# Editing a minibinder against the TipAS antibiotic-recognition domain

Target, a Streptomyces TipAS antibiotic-recognition domain-containing protein: MGTGAVGNSYEDECRRSLAEEQAKSLAGTNNWEHVDRERVHQDWDVLYREITPFLDGGSLPGDQQIQEFVRRHFDIVCRFYTPSREAYVGMSLFYAEDEAMRAFHDSYHPGLVEFLGAAIKVFAEQGSGFAPSAGEASA

Starting binder, 80 residues: SREEERRRLMEALLKEMEEWEKIKHEPFKEAAEIIREKLEKGEPLTEEDIREIKRELGSKKYGGFVHILFALLLAIVLAQ

The predicted pose of the binder on its target:
Amino acid sequence: MGTGAVGNSYEDECRRSLAEEQAKSLAGTNNWEHVDRERVHQDWDVLYREITPFLDGGSLPGDQQIQEFVRRHFDIVCRFYTPSREAYVGMSLFYAEDEAMRAFHDSYHPGLVEFLGAAIKVFAEQGSGFAPSAGEASA
Amino acid sequence: SREEERRRLMEALLKEMEEWEKIKHEPFKEAAEIIREKLEKGEPLTEEDIREIKRELGSKKYGGFVHILFALLLAIVLAQ
């Protein structure tokens, strides 16, 4: 904690940012009433099915084509609300740490959580379109 | 209030589960019952309640819909 908090502090910030930003968005949008549930379901399903051949083919998380898949994932998320960089990384942590979310992703491919999580982190470092977080506002 | 926010979110989660049940024809029996009971009593979800709800949510294939259900559940936890 007091020794610079490298890694653990950042990941805790990402987890917190995801939880807080989602809660605020739900409150501000009457629980995401504007989101087309069936279309989101279909688009996420198609995305996850389309990415799996690239995992089998040995693609790397930073590959341009993989980053195009992550942009599609990010765009689906943006239909709900525009996440901060930290909250979007927080989604990768959530996928890896929640047993139910891991099981859901494993149903598409056993390597999907790790692969997508790594690709999300690359996207968050290099991409644009993120909302500012409380930490960024104070920076 | 936080209590009003918690109640509204719990009701929203039930409504979301019911909408999905219409689409998939597969009910959320145990999770929905836990939420209804706590709403009737005006009580928060316990850690055990949350684990049981998550277990049922994770046992089903819902595509991107699982994200909505989990976001609502996490918002409830935050409001408690």

The site is mostly helical. Binder helix 4 lies against nonpolar target side chains, including W32, W44, F94, M101 and F104, while helix 1 meets the more polar target residues N31, R37 and H41. All structures and binding effects here are computed predictions, not measurements.

Each candidate modifies the parent sequence, the best design so far. Residues belong to the binder unless assigned to the target.

## K54→R + F70→N

K54 forms a salt bridge with target D98, and F70 rests against target F94, D98, A100 and M101. These edits have a roughly neutral influence on predicted binding, so the parent sequence stays. R54 keeps the bridge, and N70 retains target F94 and M101, which may suffice.

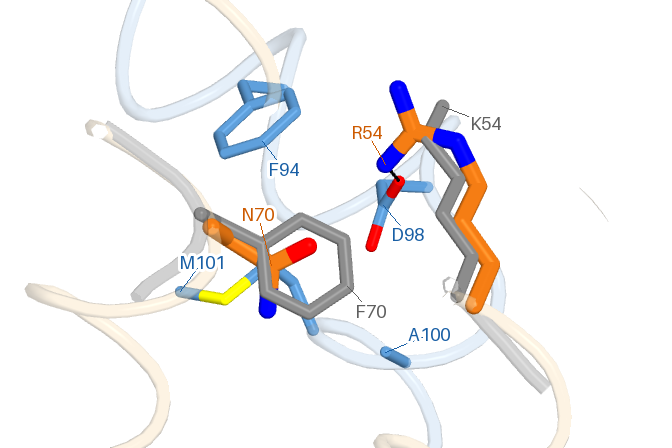
K54→R + F70→N near target F94, D98 and M101, with old side chains gray, new ones orange and target residues blue. Dashes in these pictures mark polar contacts in a single prediction; the description keeps to bonds found in a majority of the models.

## A71→E + L74→V

A71 sits against target W32, while L74 grazes target Q22. The variant is dropped: it is predicted to bind far worse. No reliable bound arrangement emerges. Plausibly, a charged glutamate cannot fit where alanine's methyl group meets the tryptophan, though neither edit is tested alone.

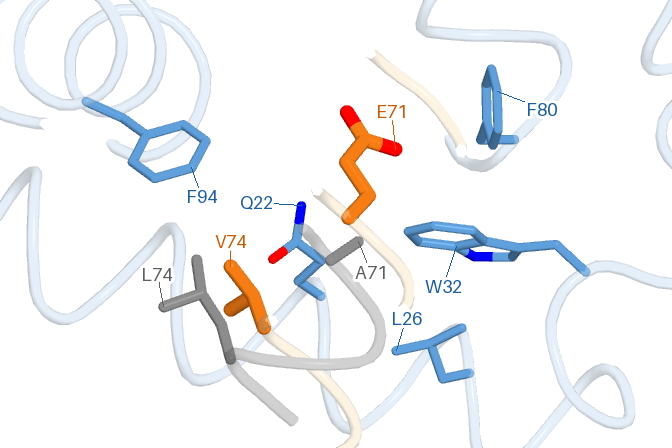
A71→E + L74→V near target Q22 and W32.

## E16→T + G63→P + F70→Y + L78→V

E16 pairs with target R37, F70 covers the patch around target F94, and G63 and L78 make only glancing contacts. This candidate is predicted to engage the target less strongly than the parent sequence, which stays. P63 gains packing and Y70 hydrogen-bonds to target D98, but losing the salt bridge may outweigh both.

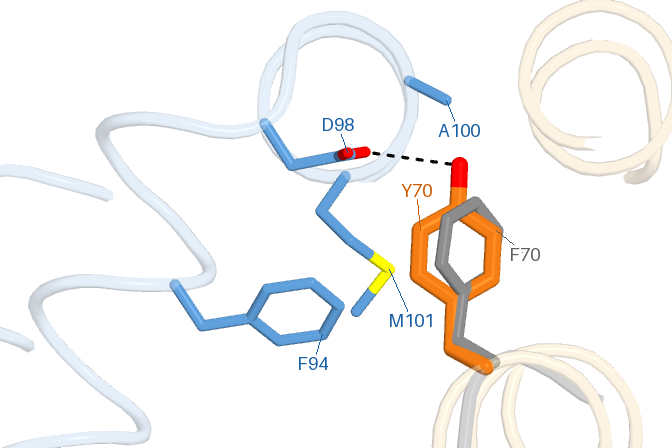
F70→Y near target F94, D98 and M101.

## E16→D + L74→R

E16 both packs and forms a salt bridge with target R37; L74 only brushes target Q22. The edits favor predicted binding and enter the parent sequence. D16 keeps the bridge, while R74 lies along target L18, A19 and F94 and hydrogen-bonds to target Q22. Arginine's long stem and polar tip probably suit this mixed surface.

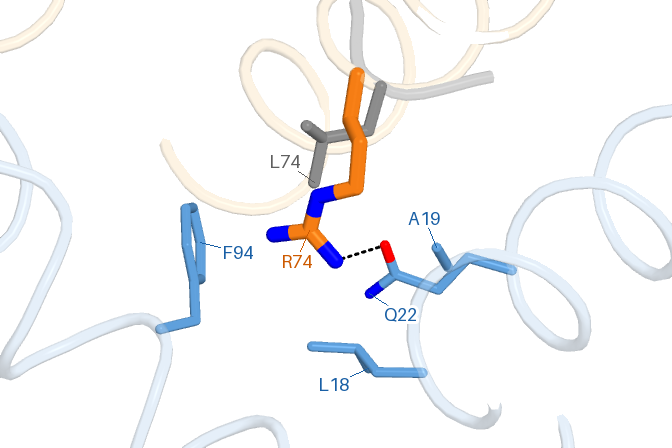
L74→R near target L18, A19, Q22 and F94.

## H67→N + F70→Y

H67 nestles among target W44, Y95 and M101, hydrogen-bonding to the tyrosine; F70 meets target F94, A100 and M101. This variant is discarded, with far worse modelled binding. Y70 keeps those neighbors, but N67 retains only target W44, suggesting that histidine's ring and hydrogen bond are the main loss.

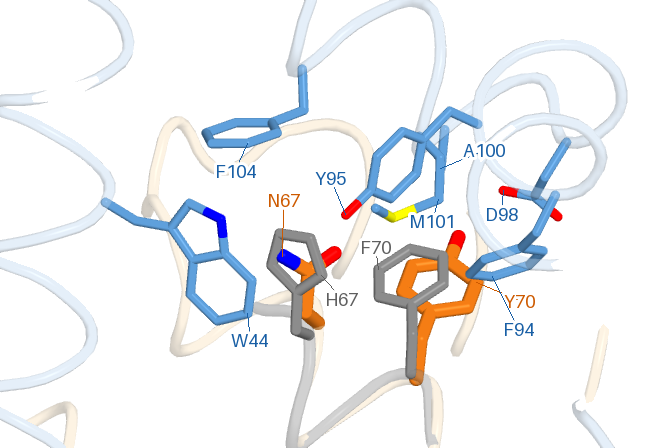
H67→N + F70→Y near target W44, F94, Y95 and M101.

## L72→Y + L78→R

L72 touches target L26 and N31, and L78 touches target A19. The candidate is expected to engage more strongly and becomes the parent sequence. Y72 adds a hydrogen bond to target R37, and R78 extends to target E20 and A23. Both may help by preserving packing while offering polar groups to charged neighbors.

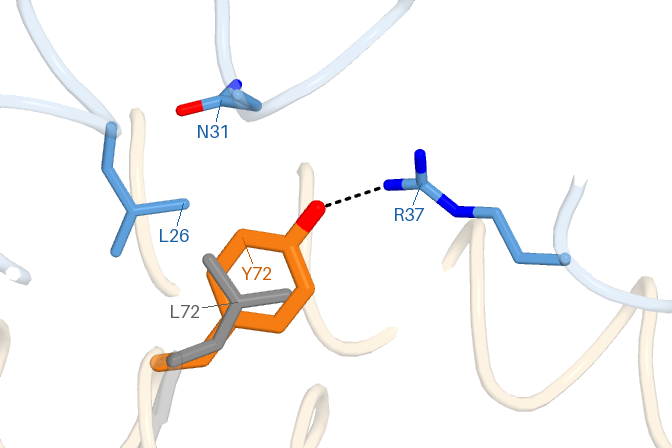
L72→Y near target L26, N31 and R37.

## R8→K + A12→L

R8 hydrogen-bonds to target N31, a loop residue that A12 also touches. These helix 1 edits strongly disfavor predicted binding and are left behind. K8 has no stable contact, while L12 still meets the asparagine. The lost bond or leucine's bulk beside the loop could be responsible.

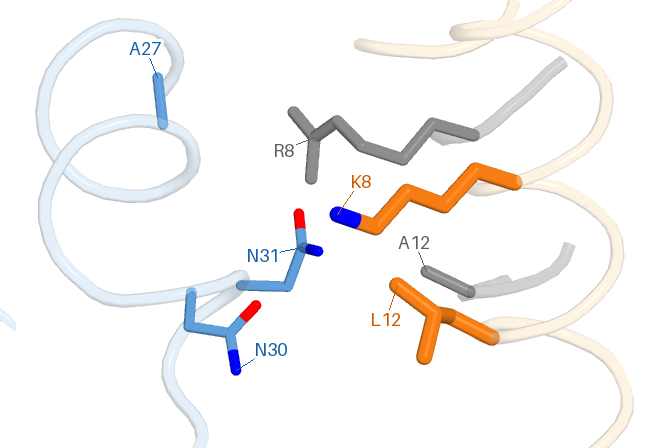
R8→K + A12→L near target A27, N30 and N31.

## L9→T + R78→L

L9 skims target N31, while R78 spans target A19, E20 and A23. The variant is dropped, as it is predicted to bind worse. T9 makes no lasting contact, L78 keeps only target E20, and R8 loses its hydrogen bond. Removing a positive charge beside the glutamate may contribute.

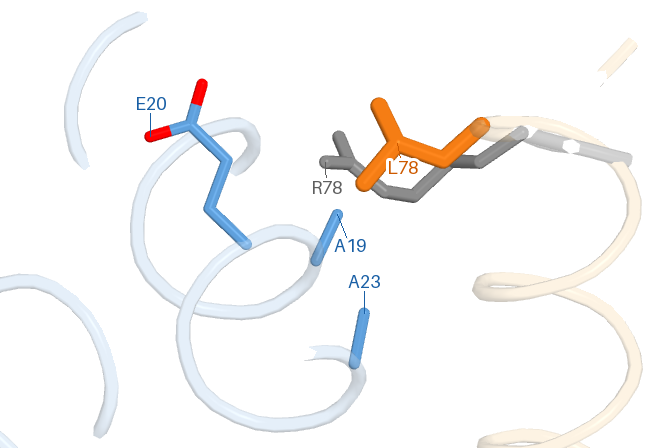
R78→L near target A19, E20 and A23.

## R8→T + D16→Q + W20→I + K61→T

The old residues contact target N31, R37, H41 and S107, respectively. Modelled engagement is far weaker than for the parent sequence, which stands. T8 and I20 lose their partners, T61 merely grazes target F104, and Q16 replaces the salt bridge with a hydrogen bond and packing. Several losses along helix 1 probably add up.

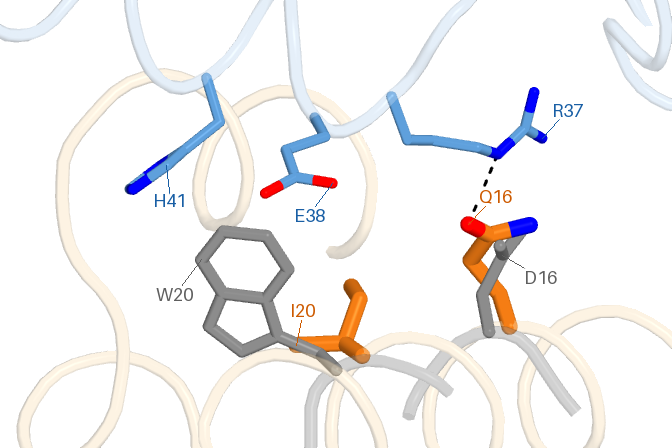
D16→Q + W20→I near target R37, E38 and H41.

## K54→R + Y62→F

K54 pairs with target D98, and loop residue Y62 lightly touches target H41 and F104. The edits disfavor computed binding and are not kept. The salt bridge survives, but K61 leaves target S107 and R74 loses its bond to target Q22. Contacts at the edited positions do not explain this result.

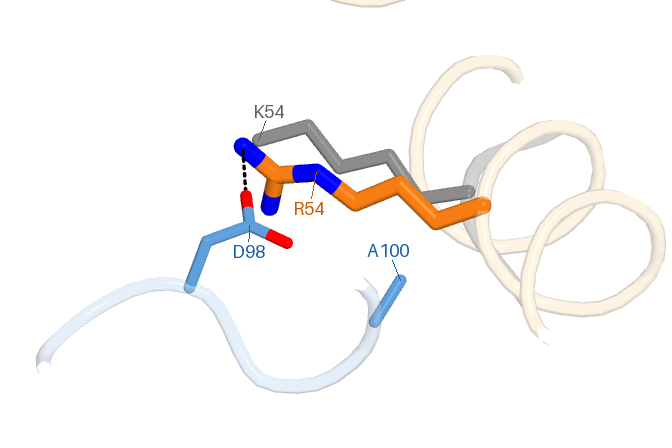
K54→R near target D98 and A100.

## A12→G + G64→P

A12 rests on target N31; G64, at the start of helix 4, hardly reaches target H41 and W44. This variant is a keeper, predicted to bind better. G12 eases off the asparagine, while P64 fits against target H41, W44, D45 and F104. Proline may fill spare space and stiffen the helix's first turn, where it is usually tolerated.

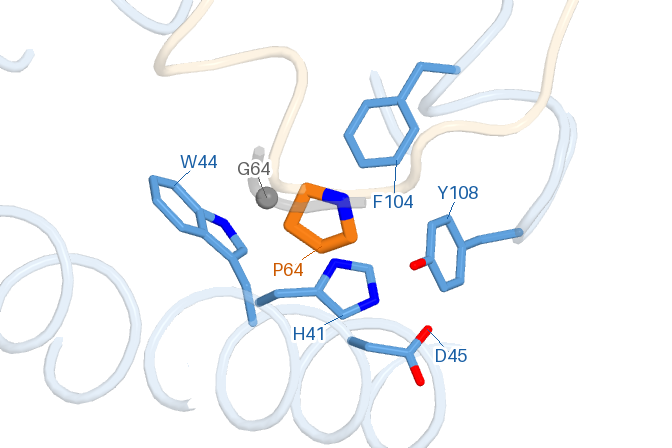
G64→P near target H41, W44, D45 and F104.

## Y72→L + R74→A

Y72 now contacts just target L26 and N31, while R74 reaches target L18, A19, Q22 and F94. The candidate is predicted to engage far less strongly, so the parent sequence stays. L72 keeps both neighbors, whereas A74 holds none, pointing to the missing arginine as the likelier cause.

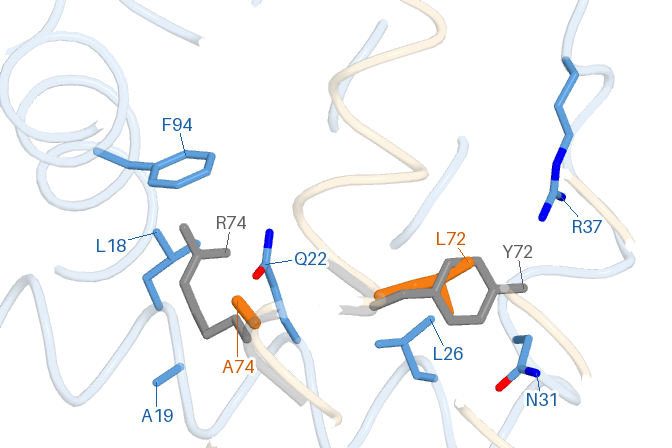
Y72→L + R74→A near target L18, Q22, L26, N31 and F94.

## P64→I + A71→V

P64 sits among target H41, W44, D45 and F104, and A71 faces target W32. These edits heavily disfavor predicted binding and are discarded. I64 exchanges target D45 and F104 for target V40, V71 adds target Q22, and H67 loses its bond to target Y95. The larger, branched side chains may displace helix 4.

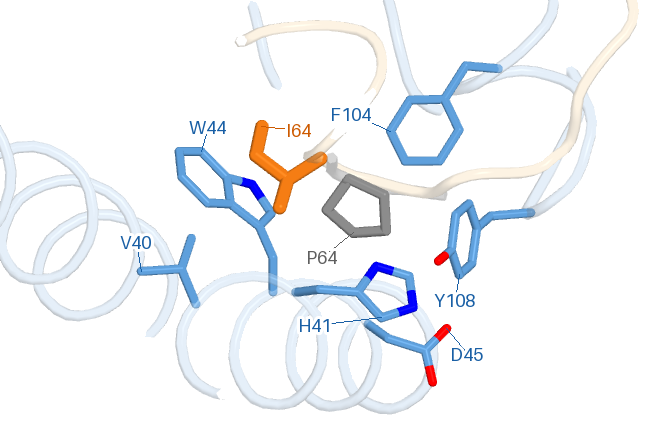
P64→I near target V40, H41, W44 and F104.

## F65→I + V66→I

F65 leans on target R37, and V66 on target M101 and F104. The variant is kept, with better computed binding. Both isoleucines keep the same partners, while I68 gains target W32 and W20 gains target R37 and E38. A subtle improvement in fit is possible, but neither edit can be credited alone.

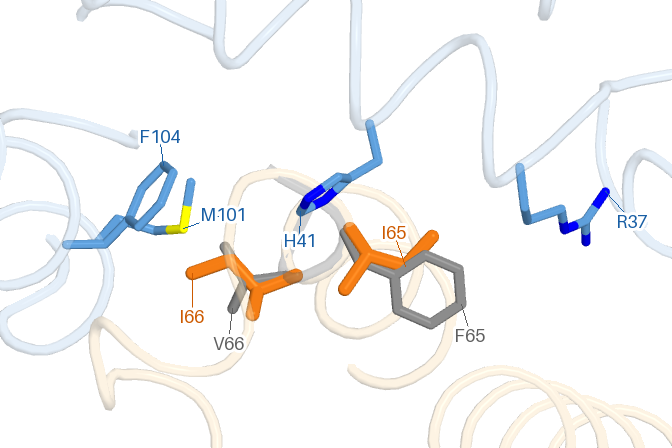
F65→I + V66→I near target R37, M101 and F104.

## R8→K + K24→H + A32→V + K60→Q

R8 hydrogen-bonds to target N31, K24 brushes target H41, K60 meets target S107, and A32 has no steady partner. This candidate is predicted to engage more strongly and becomes the parent sequence. K8 makes a backbone hydrogen bond with target N31, Q60 meets target A103, and V32 remains without contact. H24 packs against and hydrogen-bonds to target E38, perhaps securing helix 1. Lysine's acceptance here casts suspicion on A12→L in the earlier pairing.

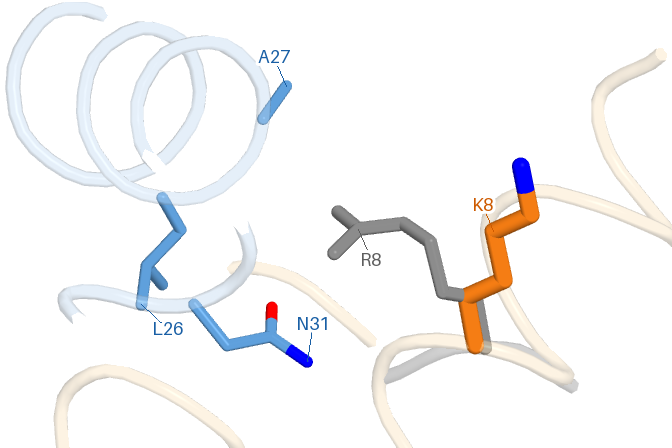
R8→K near target L26, A27 and N31.

## D16→Y + H67→T + Y72→V + R78→Q

D16 pairs with target R37, H67 bonds to target Y95, Y72 touches target N31, and R78 meets target A19 and E20. The edits strongly disfavor modelled binding and are dropped. Y16 packs without a salt bridge, T67 loses the tyrosine, V72 only skims target L26, and Q78 loses the glutamate. These combined losses probably explain the decline.

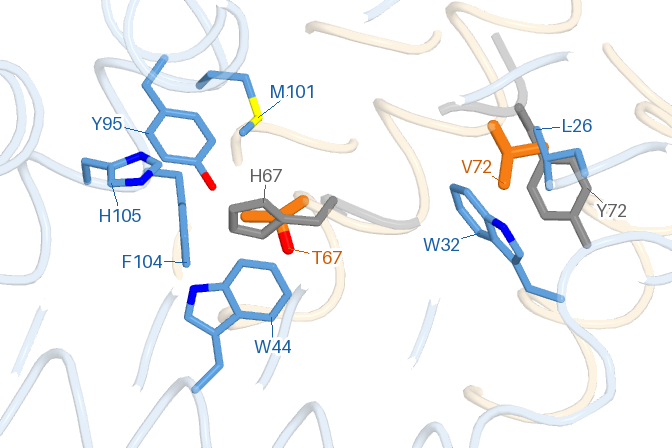
H67→T + Y72→V near target L26, W44, Y95 and M101.

## The resulting design

The best design carries R8→K + A12→G + E16→D + K24→H + A32→V + K60→Q + G64→P + F65→I + V66→I + L72→Y + L74→R + L78→R. It is predicted to bind far better than the start, with a confidently modelled interface.

Final sequence: SREEERRKLMEGLLKDMEEWEKIHHEPFKEAVEIIREKLEKGEPLTEEDIREIKRELGSQKYGPIIHILFAYLRAIVRAQ

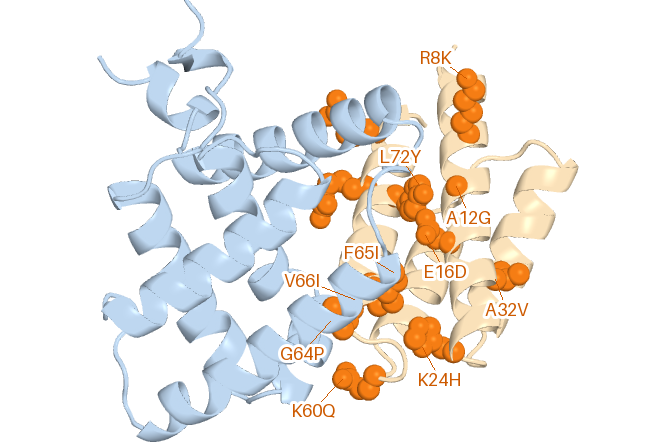
The final complex, with the target pale blue, the binder pale orange and side chains that differ from the start as orange spheres.

## What this target wants

The predictions favor a closely fitting helix 4: proline at 64, nonpolar side chains at 65, 66 and 68, histidine at 67 bonded to target Y95, and a small alanine at 71. Position 70 appears more tolerant. Further along, they favor tyrosine at 72 and long, positive arginines at 74 and 78, beside target Q22 and E20.

Around this core, the favored designs place an acid at 16 against target R37, a base at 54 against target D98, an aromatic ring at 20 against target H41, and hydrogen-bonding residues at 8 and 24.

The predictions argue against enlarging 12 or 71, shortening 74 or 78, replacing H67 or P64, and removing the charge at 16. Because every candidate combines edits, these preferences for individual positions remain inferences.